# Nanobody mutants against a Cytophagales YdhG-like protein

The target was a YdhG-like domain-containing protein from Cytophagales, and the sequence used may represent one domain of it.

Target sequence: MYLSQIRVASLPPNIVGMKTLDNFYASLPDATQSCLLALRDLILAQSERLTPAWKWNTPFFDYKGRYLFYLSARHKKLDCPYIGVVNGNEFDHPALTLGNRAQIKIMFINPEEDLPVEQITEVLQLAMAQRDQPNSRT

The binder was a 115-residue nanobody (VHH), numbered sequentially along the chain rather than by an antibody scheme.

Starting nanobody: EVQLVESGGGLVQTGDSLRLSCAASGSNLVFYAMAWFRQAPGKQRELVARVRAHGPPEYADFAKVRFTISRDTAKQTVYLQMSSLRPEDTAVYYCAVRASGEDYWGQGTQVTVSS

The target's site included a helical stretch from Ser34 to Gln46, a loop from Pro111 to Leu115, and the helical residues Val117, Glu118 and Thr121. All structures and binding outcomes here were computed, not measured. Each mutant was made from the best design so far, called the parent, and compared with it. Mutations always refer to the nanobody.

## Phe31 to Asn, Gly55 to Val

Phe31 to Asn with Gly55 to Val was a large regression in predicted binding. In the parent, Phe31 of CDR1 lay against the target's Asp41, Leu42, Ala45 and Val117, while the backbone of Gly55 in CDR2 hydrogen-bonded to target Ser34. The mutant could not be placed reliably. Asparagine probably suited the largely nonpolar patch poorly, and valine may have crowded the backbone bond.

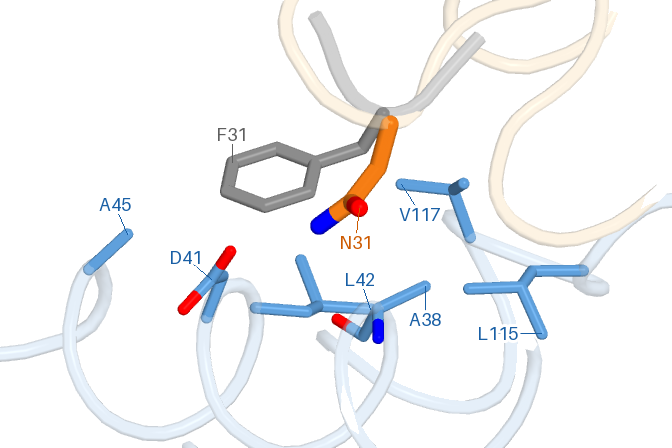
Phe31 to Asn overlaid on the parent's pose near target Leu42 and Val117, with the old side chain gray, the new one orange and target residues blue. Here and below, any dashes link polar atoms that lie close in one sampled model; the description keeps to bonds found in a majority of the models.

## Ala33 to Ile, Ala99 to Gln

With Ala33 to Ile and Ala99 to Gln, predicted affinity fell sharply. Ala33 in CDR1 had only grazed target Asp114, and Ala99 in CDR3 had grazed Glu118. Such faint contacts did little to explain why no dependable complex emerged, though the branched isoleucine may have fitted badly.

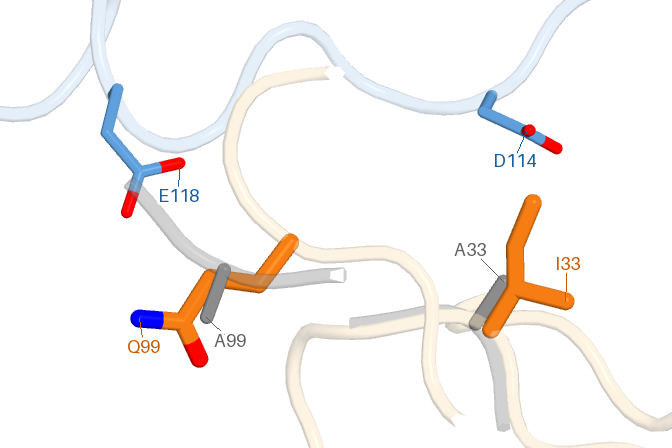
Ala33 to Ile and Ala99 to Gln, with target Asp114 and Glu118.

## Phe31 to Trp, Ser100 to Asn

Upon mutation of Phe31 to Trp and Ser100 to Asn, the complex was predicted to form far less readily. Its geometry became uncertain. Tryptophan was aromatic too, but perhaps too broad for the space between target Leu42 and Val117. Ser100 in CDR3 had bonded to target Glu118 through its backbone, which a new side chain could have disturbed indirectly.

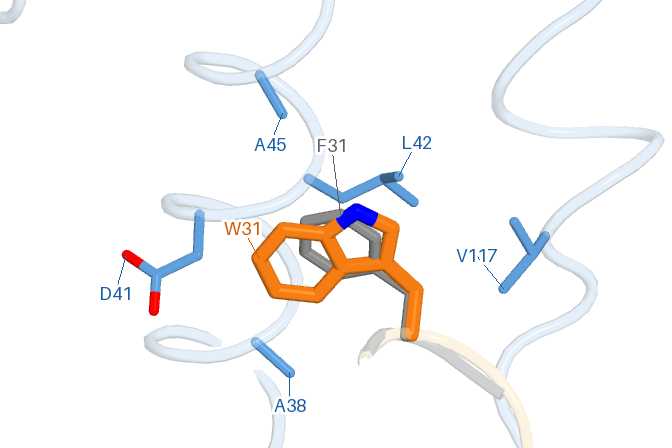
Phe31 to Trp beside target Leu42, Ala45 and Val117.

## Phe31 to Tyr, Tyr32 to Leu, Ala99 to Gly

Together, Phe31 to Tyr, Tyr32 to Leu and Ala99 to Gly strongly disfavored modelled binding. Both CDR1 rings had rested on target Val117, and the mutant had no trustworthy placement. Adding a hydroxyl to one ring and removing the other may have spoiled that fit, while glycine could have loosened CDR3 near target Glu118.

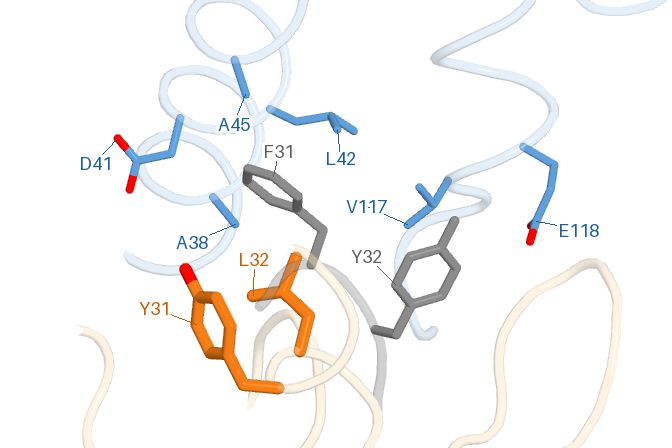
Phe31 to Tyr and Tyr32 to Leu overlaid on the parent's pose, with target Leu42 and Val117.

## Phe31 to Val, His54 to Asn, Ser100 to Arg

Once Phe31 to Val, His54 to Asn and Ser100 to Arg were introduced, the predicted interaction weakened greatly. His54 in CDR2 had nestled among target Ser34, Cys35, Pro111 and Leu115 and hydrogen-bonded to the backbone of Glu113. Asparagine could still form hydrogen bonds but offered less surface, as did valine at 31. Arginine near target Glu118 looked complementary, yet no clear binding mode resulted.

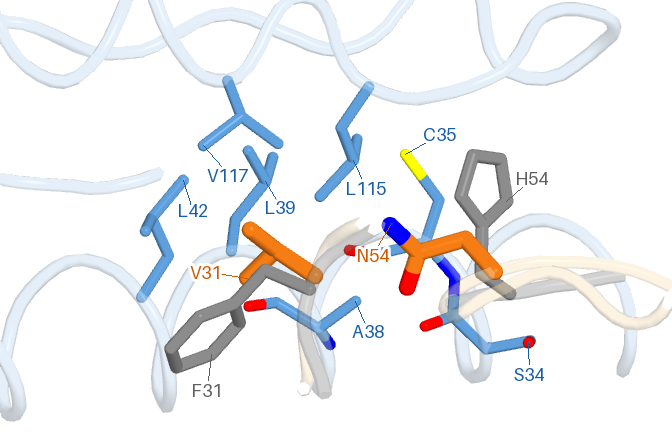
His54 to Asn and Phe31 to Val overlaid on the parent's pose, with target Cys35, Leu42 and Leu115.

## Phe31 to Tyr, Ser100 to Arg

With Phe31 to Tyr and Ser100 to Arg, the parent remained by far the better predicted binder. Even with Tyr32 and His54 intact, the mutant's position was unresolved. Burying a hydroxyl near target Leu42 may have been costly, or arginine may have been too long for serine's spot beside Glu118.

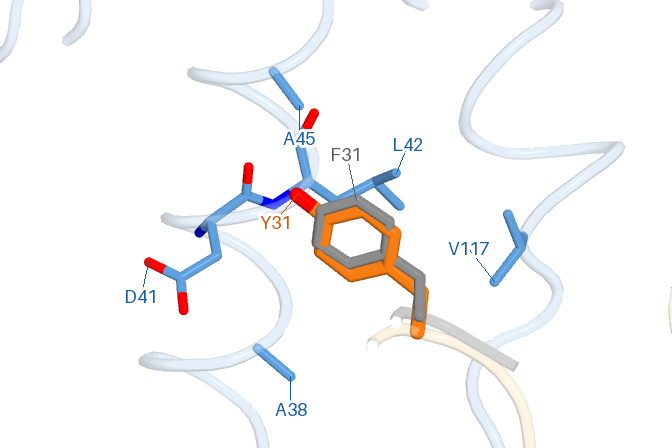
Phe31 to Tyr near target Asp41, Leu42 and Val117.

## Phe31 to Tyr, Tyr32 to Trp, His54 to Tyr

Combining Phe31 to Tyr, Tyr32 to Trp and His54 to Tyr was a major step back in computed binding. No credible arrangement replaced the parent's contacts with target Val117 and the Pro111 to Leu115 loop. All three side chains grew, suggesting crowding, and tyrosine probably could not reproduce histidine's bond to the target's Glu113 backbone.

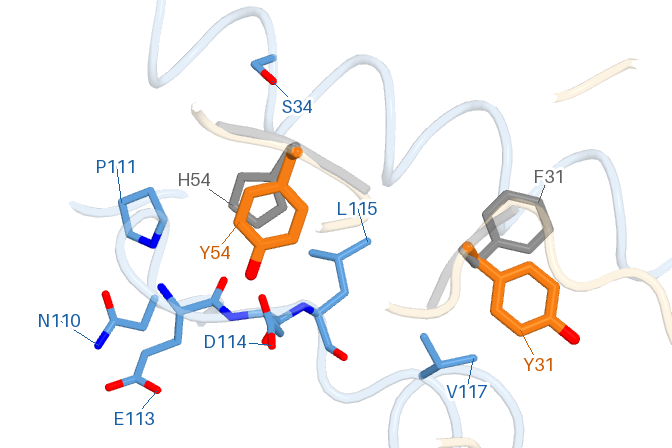
His54 to Tyr and Phe31 to Tyr overlaid on the parent's pose, with target Pro111, Glu113 and Val117.

## Tyr32 to Ile, His54 to Asn, Ser100 to Asn

The Tyr32 to Ile, His54 to Asn and Ser100 to Asn mutant had much lower predicted affinity. Phe31 was preserved, but that alone did not secure a reliable pose. Each CDR had a contact altered, at target Val117, Leu115 and Glu118 respectively, so the loss could not be traced to one.

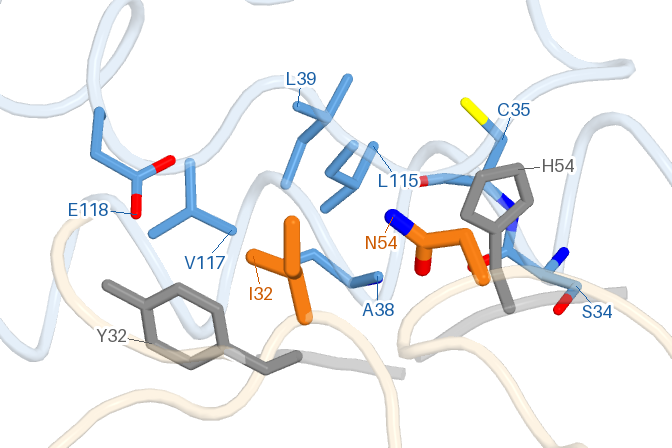
His54 to Asn and Tyr32 to Ile overlaid on the parent's pose, with target Cys35, Leu115 and Val117.

## Arg50 to Tyr, Gly101 to Arg

After Arg50 to Tyr and Gly101 to Arg, the modelled complex formed much less readily. Arg50 in CDR2 had made a salt bridge with target Asp114, which neutral tyrosine could not supply. Gly101 in CDR3 had just brushed Glu118, and arginine there may have restricted the loop. The mutant's orientation was left in doubt.

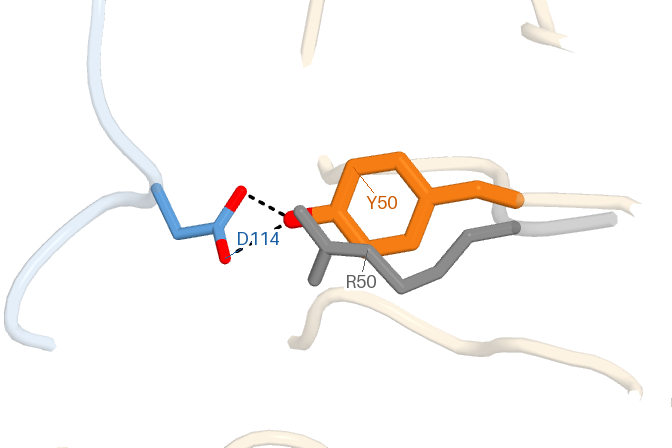
Arg50 to Tyr beside target Asp114.

## Ala33 to Pro, Pro56 to Ala

Ala33 to Pro with Pro56 to Ala strongly favored predicted binding, and this mutant became the parent. Pro33 sat firmly against target Asp114, which alanine had only skimmed, and the nanobody's Asn28 gained contact with target Leu42. Position 56 in CDR2 made no lasting contact before or after. Proline may have stiffened CDR1 in a useful shape while alanine relaxed CDR2, but their contributions were not separated.

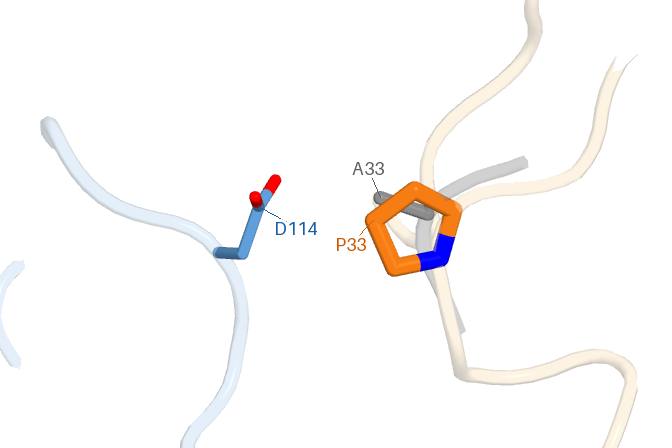
Ala33 to Pro beside target Asp114.

## Phe31 to Trp, Pro33 to Tyr, Ser100 to Asp

Once Phe31 to Trp, Pro33 to Tyr and Ser100 to Asp were in place, the computed interaction became far weaker. The mutant could not be positioned with confidence. Aspartate brought a negative charge to where Ser100 had hydrogen-bonded to target Glu118, probably causing repulsion. The larger rings may also have crowded target Leu42 and Asp114.

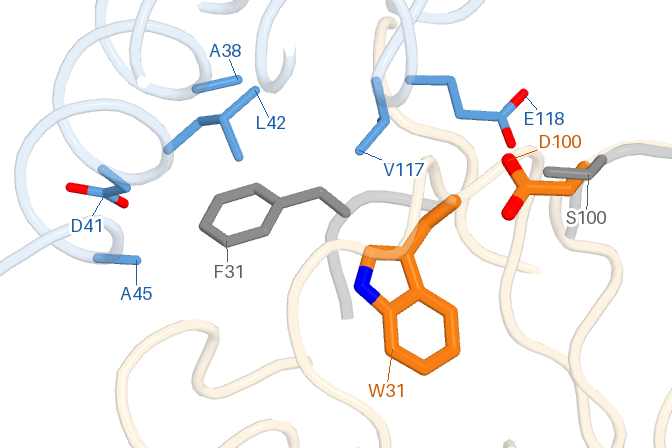
Phe31 to Trp and Ser100 to Asp overlaid on the parent's pose, with target Leu42, Val117 and Glu118.

## Asn28 to Asp, Phe31 to Tyr, Tyr32 to Leu

Given Asn28 to Asp, Phe31 to Tyr and Tyr32 to Leu, the parent was predicted to bind much better than the mutant. In this parent, Asn28 of CDR1 touched target Leu42 and hydrogen-bonded to Gln46 and Thr121. Aspartate placed a charge beside that nonpolar leucine, but the accompanying changes to both rings over Val117 could equally have explained the lack of a settled pose.

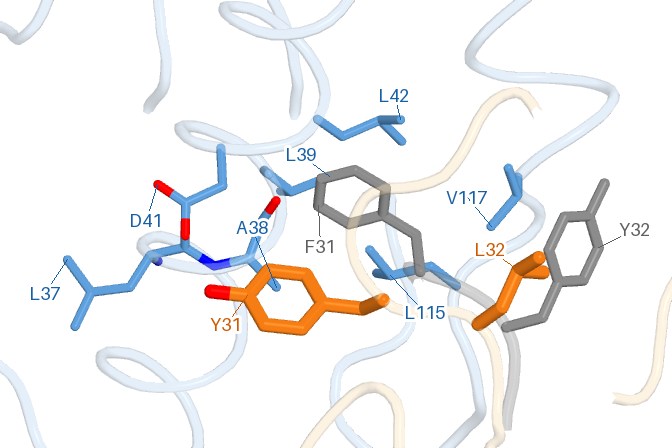
Phe31 to Tyr and Tyr32 to Leu overlaid on the parent's pose, with target Ala38, Leu42 and Val117.

## Phe31 to Leu, Gly55 to Ser

Phe31 to Leu with Gly55 to Ser marked a steep decline in predicted binding. Although both mutations were conservative, no convincing complex was obtained. Leucine lacked the flat ring that had spanned target Leu42, Ala45 and Val117. Even serine may have hindered the backbone shape that let Gly55 bond to target Ser34.

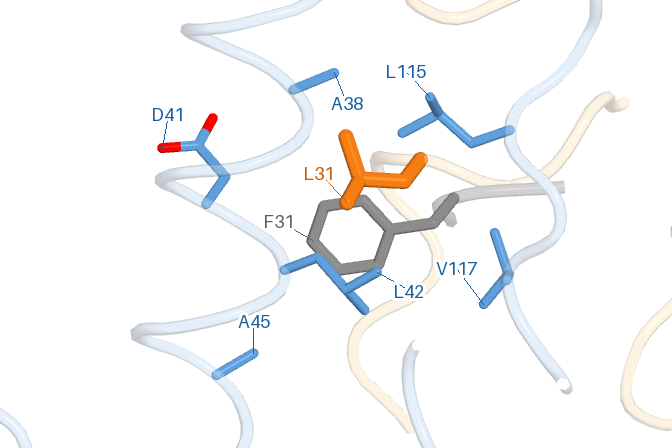
Phe31 to Leu among target Leu42, Ala45 and Val117.

## Asn28 to Leu, Ala99 to Tyr, Asp103 to Thr

With Asn28 to Leu, Ala99 to Tyr and Asp103 to Thr, predicted affinity increased, and all three were carried forward. Leu28 gave up asparagine's hydrogen bonds and only lightly touched target Leu42, Ala45, Gln46 and Thr121. Tyr99 brushed Glu118, where alanine had no persistent contact in the parent, and position 103 in CDR3 made none either way. These contacts did not explain the gain well. Removing Asp103's negative charge may have helped against an acidic site.

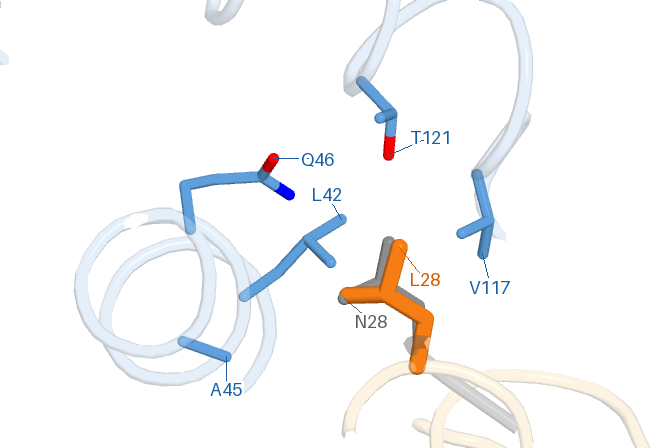
Asn28 to Leu near target Leu42, Gln46 and Thr121.

## Tyr32 to Thr, Arg52 to Gln

Upon mutation of Tyr32 to Thr and Arg52 to Gln, complex formation was predicted to be much poorer. Arg52 in CDR2, which began simply resting against target Asp114, formed a salt bridge with it in this parent. Glutamine lacked that charge, and threonine offered less surface to target Val117. Either loss might have accounted for the uncertain placement.

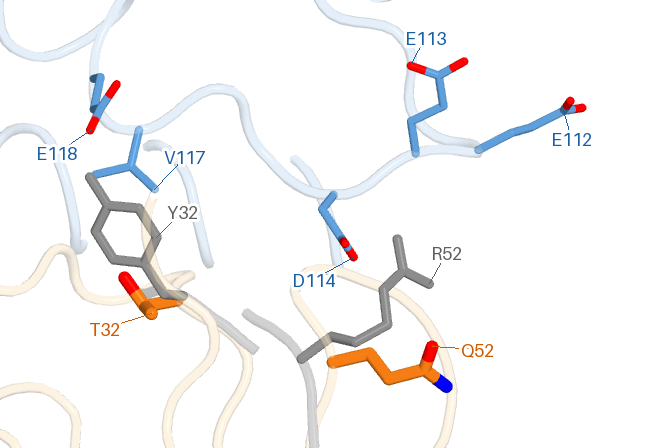
Arg52 to Gln and Tyr32 to Thr overlaid on the parent's pose, with target Asp114 and Val117.

## Ser27 to Gly, Tyr32 to Arg, Ser100 to Val

Ser27 to Gly, Tyr32 to Arg and Ser100 to Val together heavily disfavored computed binding. Arg32 kept the contact with target Val117 and added a salt bridge to Glu118, while the nanobody's Leu28 also settled against Val117. However, Val100 lost serine's hydrogen bond and merely grazed Glu118, and Gly27 in CDR1 lost a faint contact with target Ala45. The new salt bridge apparently did not offset the other changes.

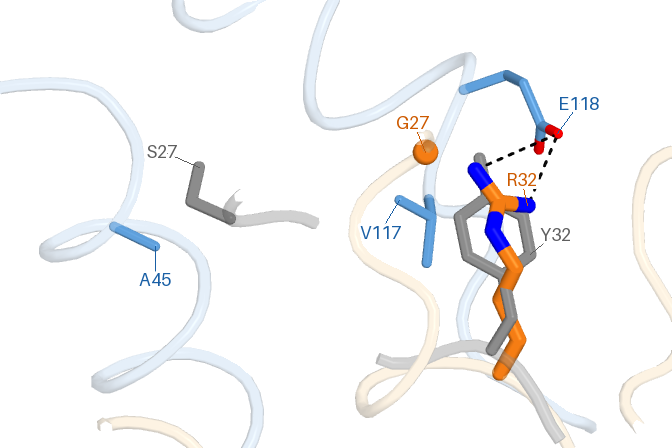
Tyr32 to Arg and Ser27 to Gly, with target Ala45, Val117 and Glu118.

## Phe31 to Asn, Tyr32 to Arg

Once Phe31 to Asn and Tyr32 to Arg were introduced, the predicted interaction weakened severely. Ser100 remained, but this time Arg32 had no dependable pose in which to assess a salt bridge. Replacing both rings with polar side chains probably left target Leu42 and Val117 poorly covered.

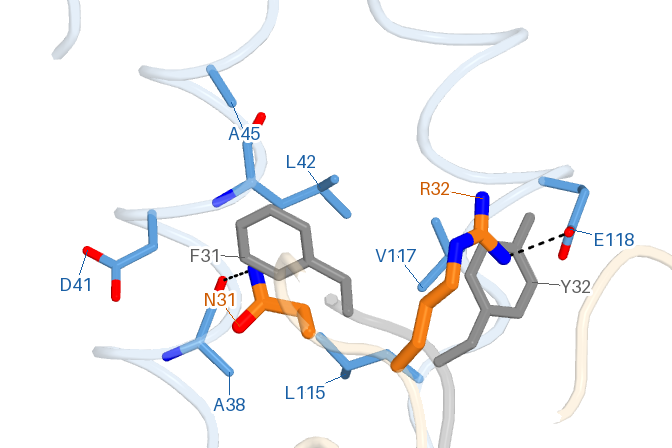
Phe31 to Asn and Tyr32 to Arg, with target Leu42, Val117 and Glu118.

## The final design and the target's preferences

The best design carried Asn28 to Leu, Ala33 to Pro, Pro56 to Ala, Ala99 to Tyr and Asp103 to Thr. It was predicted to bind far better than the starting nanobody, with moderate confidence in its interface.

Final nanobody: EVQLVESGGGLVQTGDSLRLSCAASGSLLVFYPMAWFRQAPGKQRELVARVRAHGAPEYADFAKVRFTISRDTAKQTVYLQMSSLRPEDTAVYYCAVRYSGETYWGQGTQVTVSS

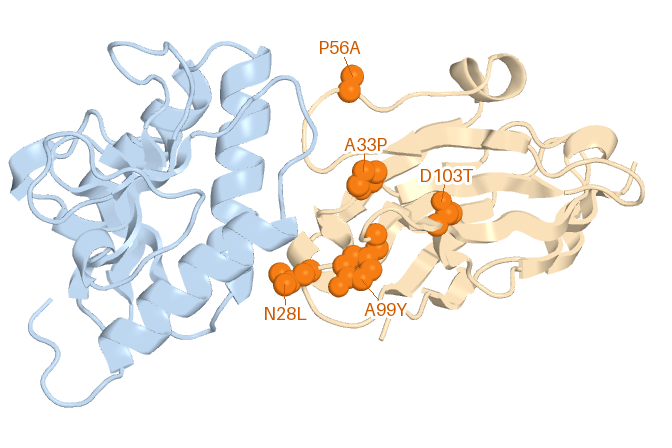
The final complex, with the target pale blue, the nanobody pale orange and side chains that differ from the start as orange spheres.

The predictions favored phenylalanine at 31 over the target's Leu42, Ala45 and Val117, with Tyr32 alongside. In CDR2, they favored positively charged Arg52 at target Asp114, His54 between the helix and loop, and a side-chain-free Gly55 at target Ser34, while Ala53 lay against target Leu115. In CDR3, they favored small, polar Ser100 at target Glu118. Arg50 also seemed worth keeping, although its salt bridge was not among the final contacts.

Because no mutation was tested alone, these preferences were inferences. Predicted gains came from peripheral changes that left the main contact residues intact. The changes to avoid were resizing the rings at 31, 32 and 54, adding a side chain at 55, removing positive charge near target Asp114, and putting a larger or acidic residue at 100.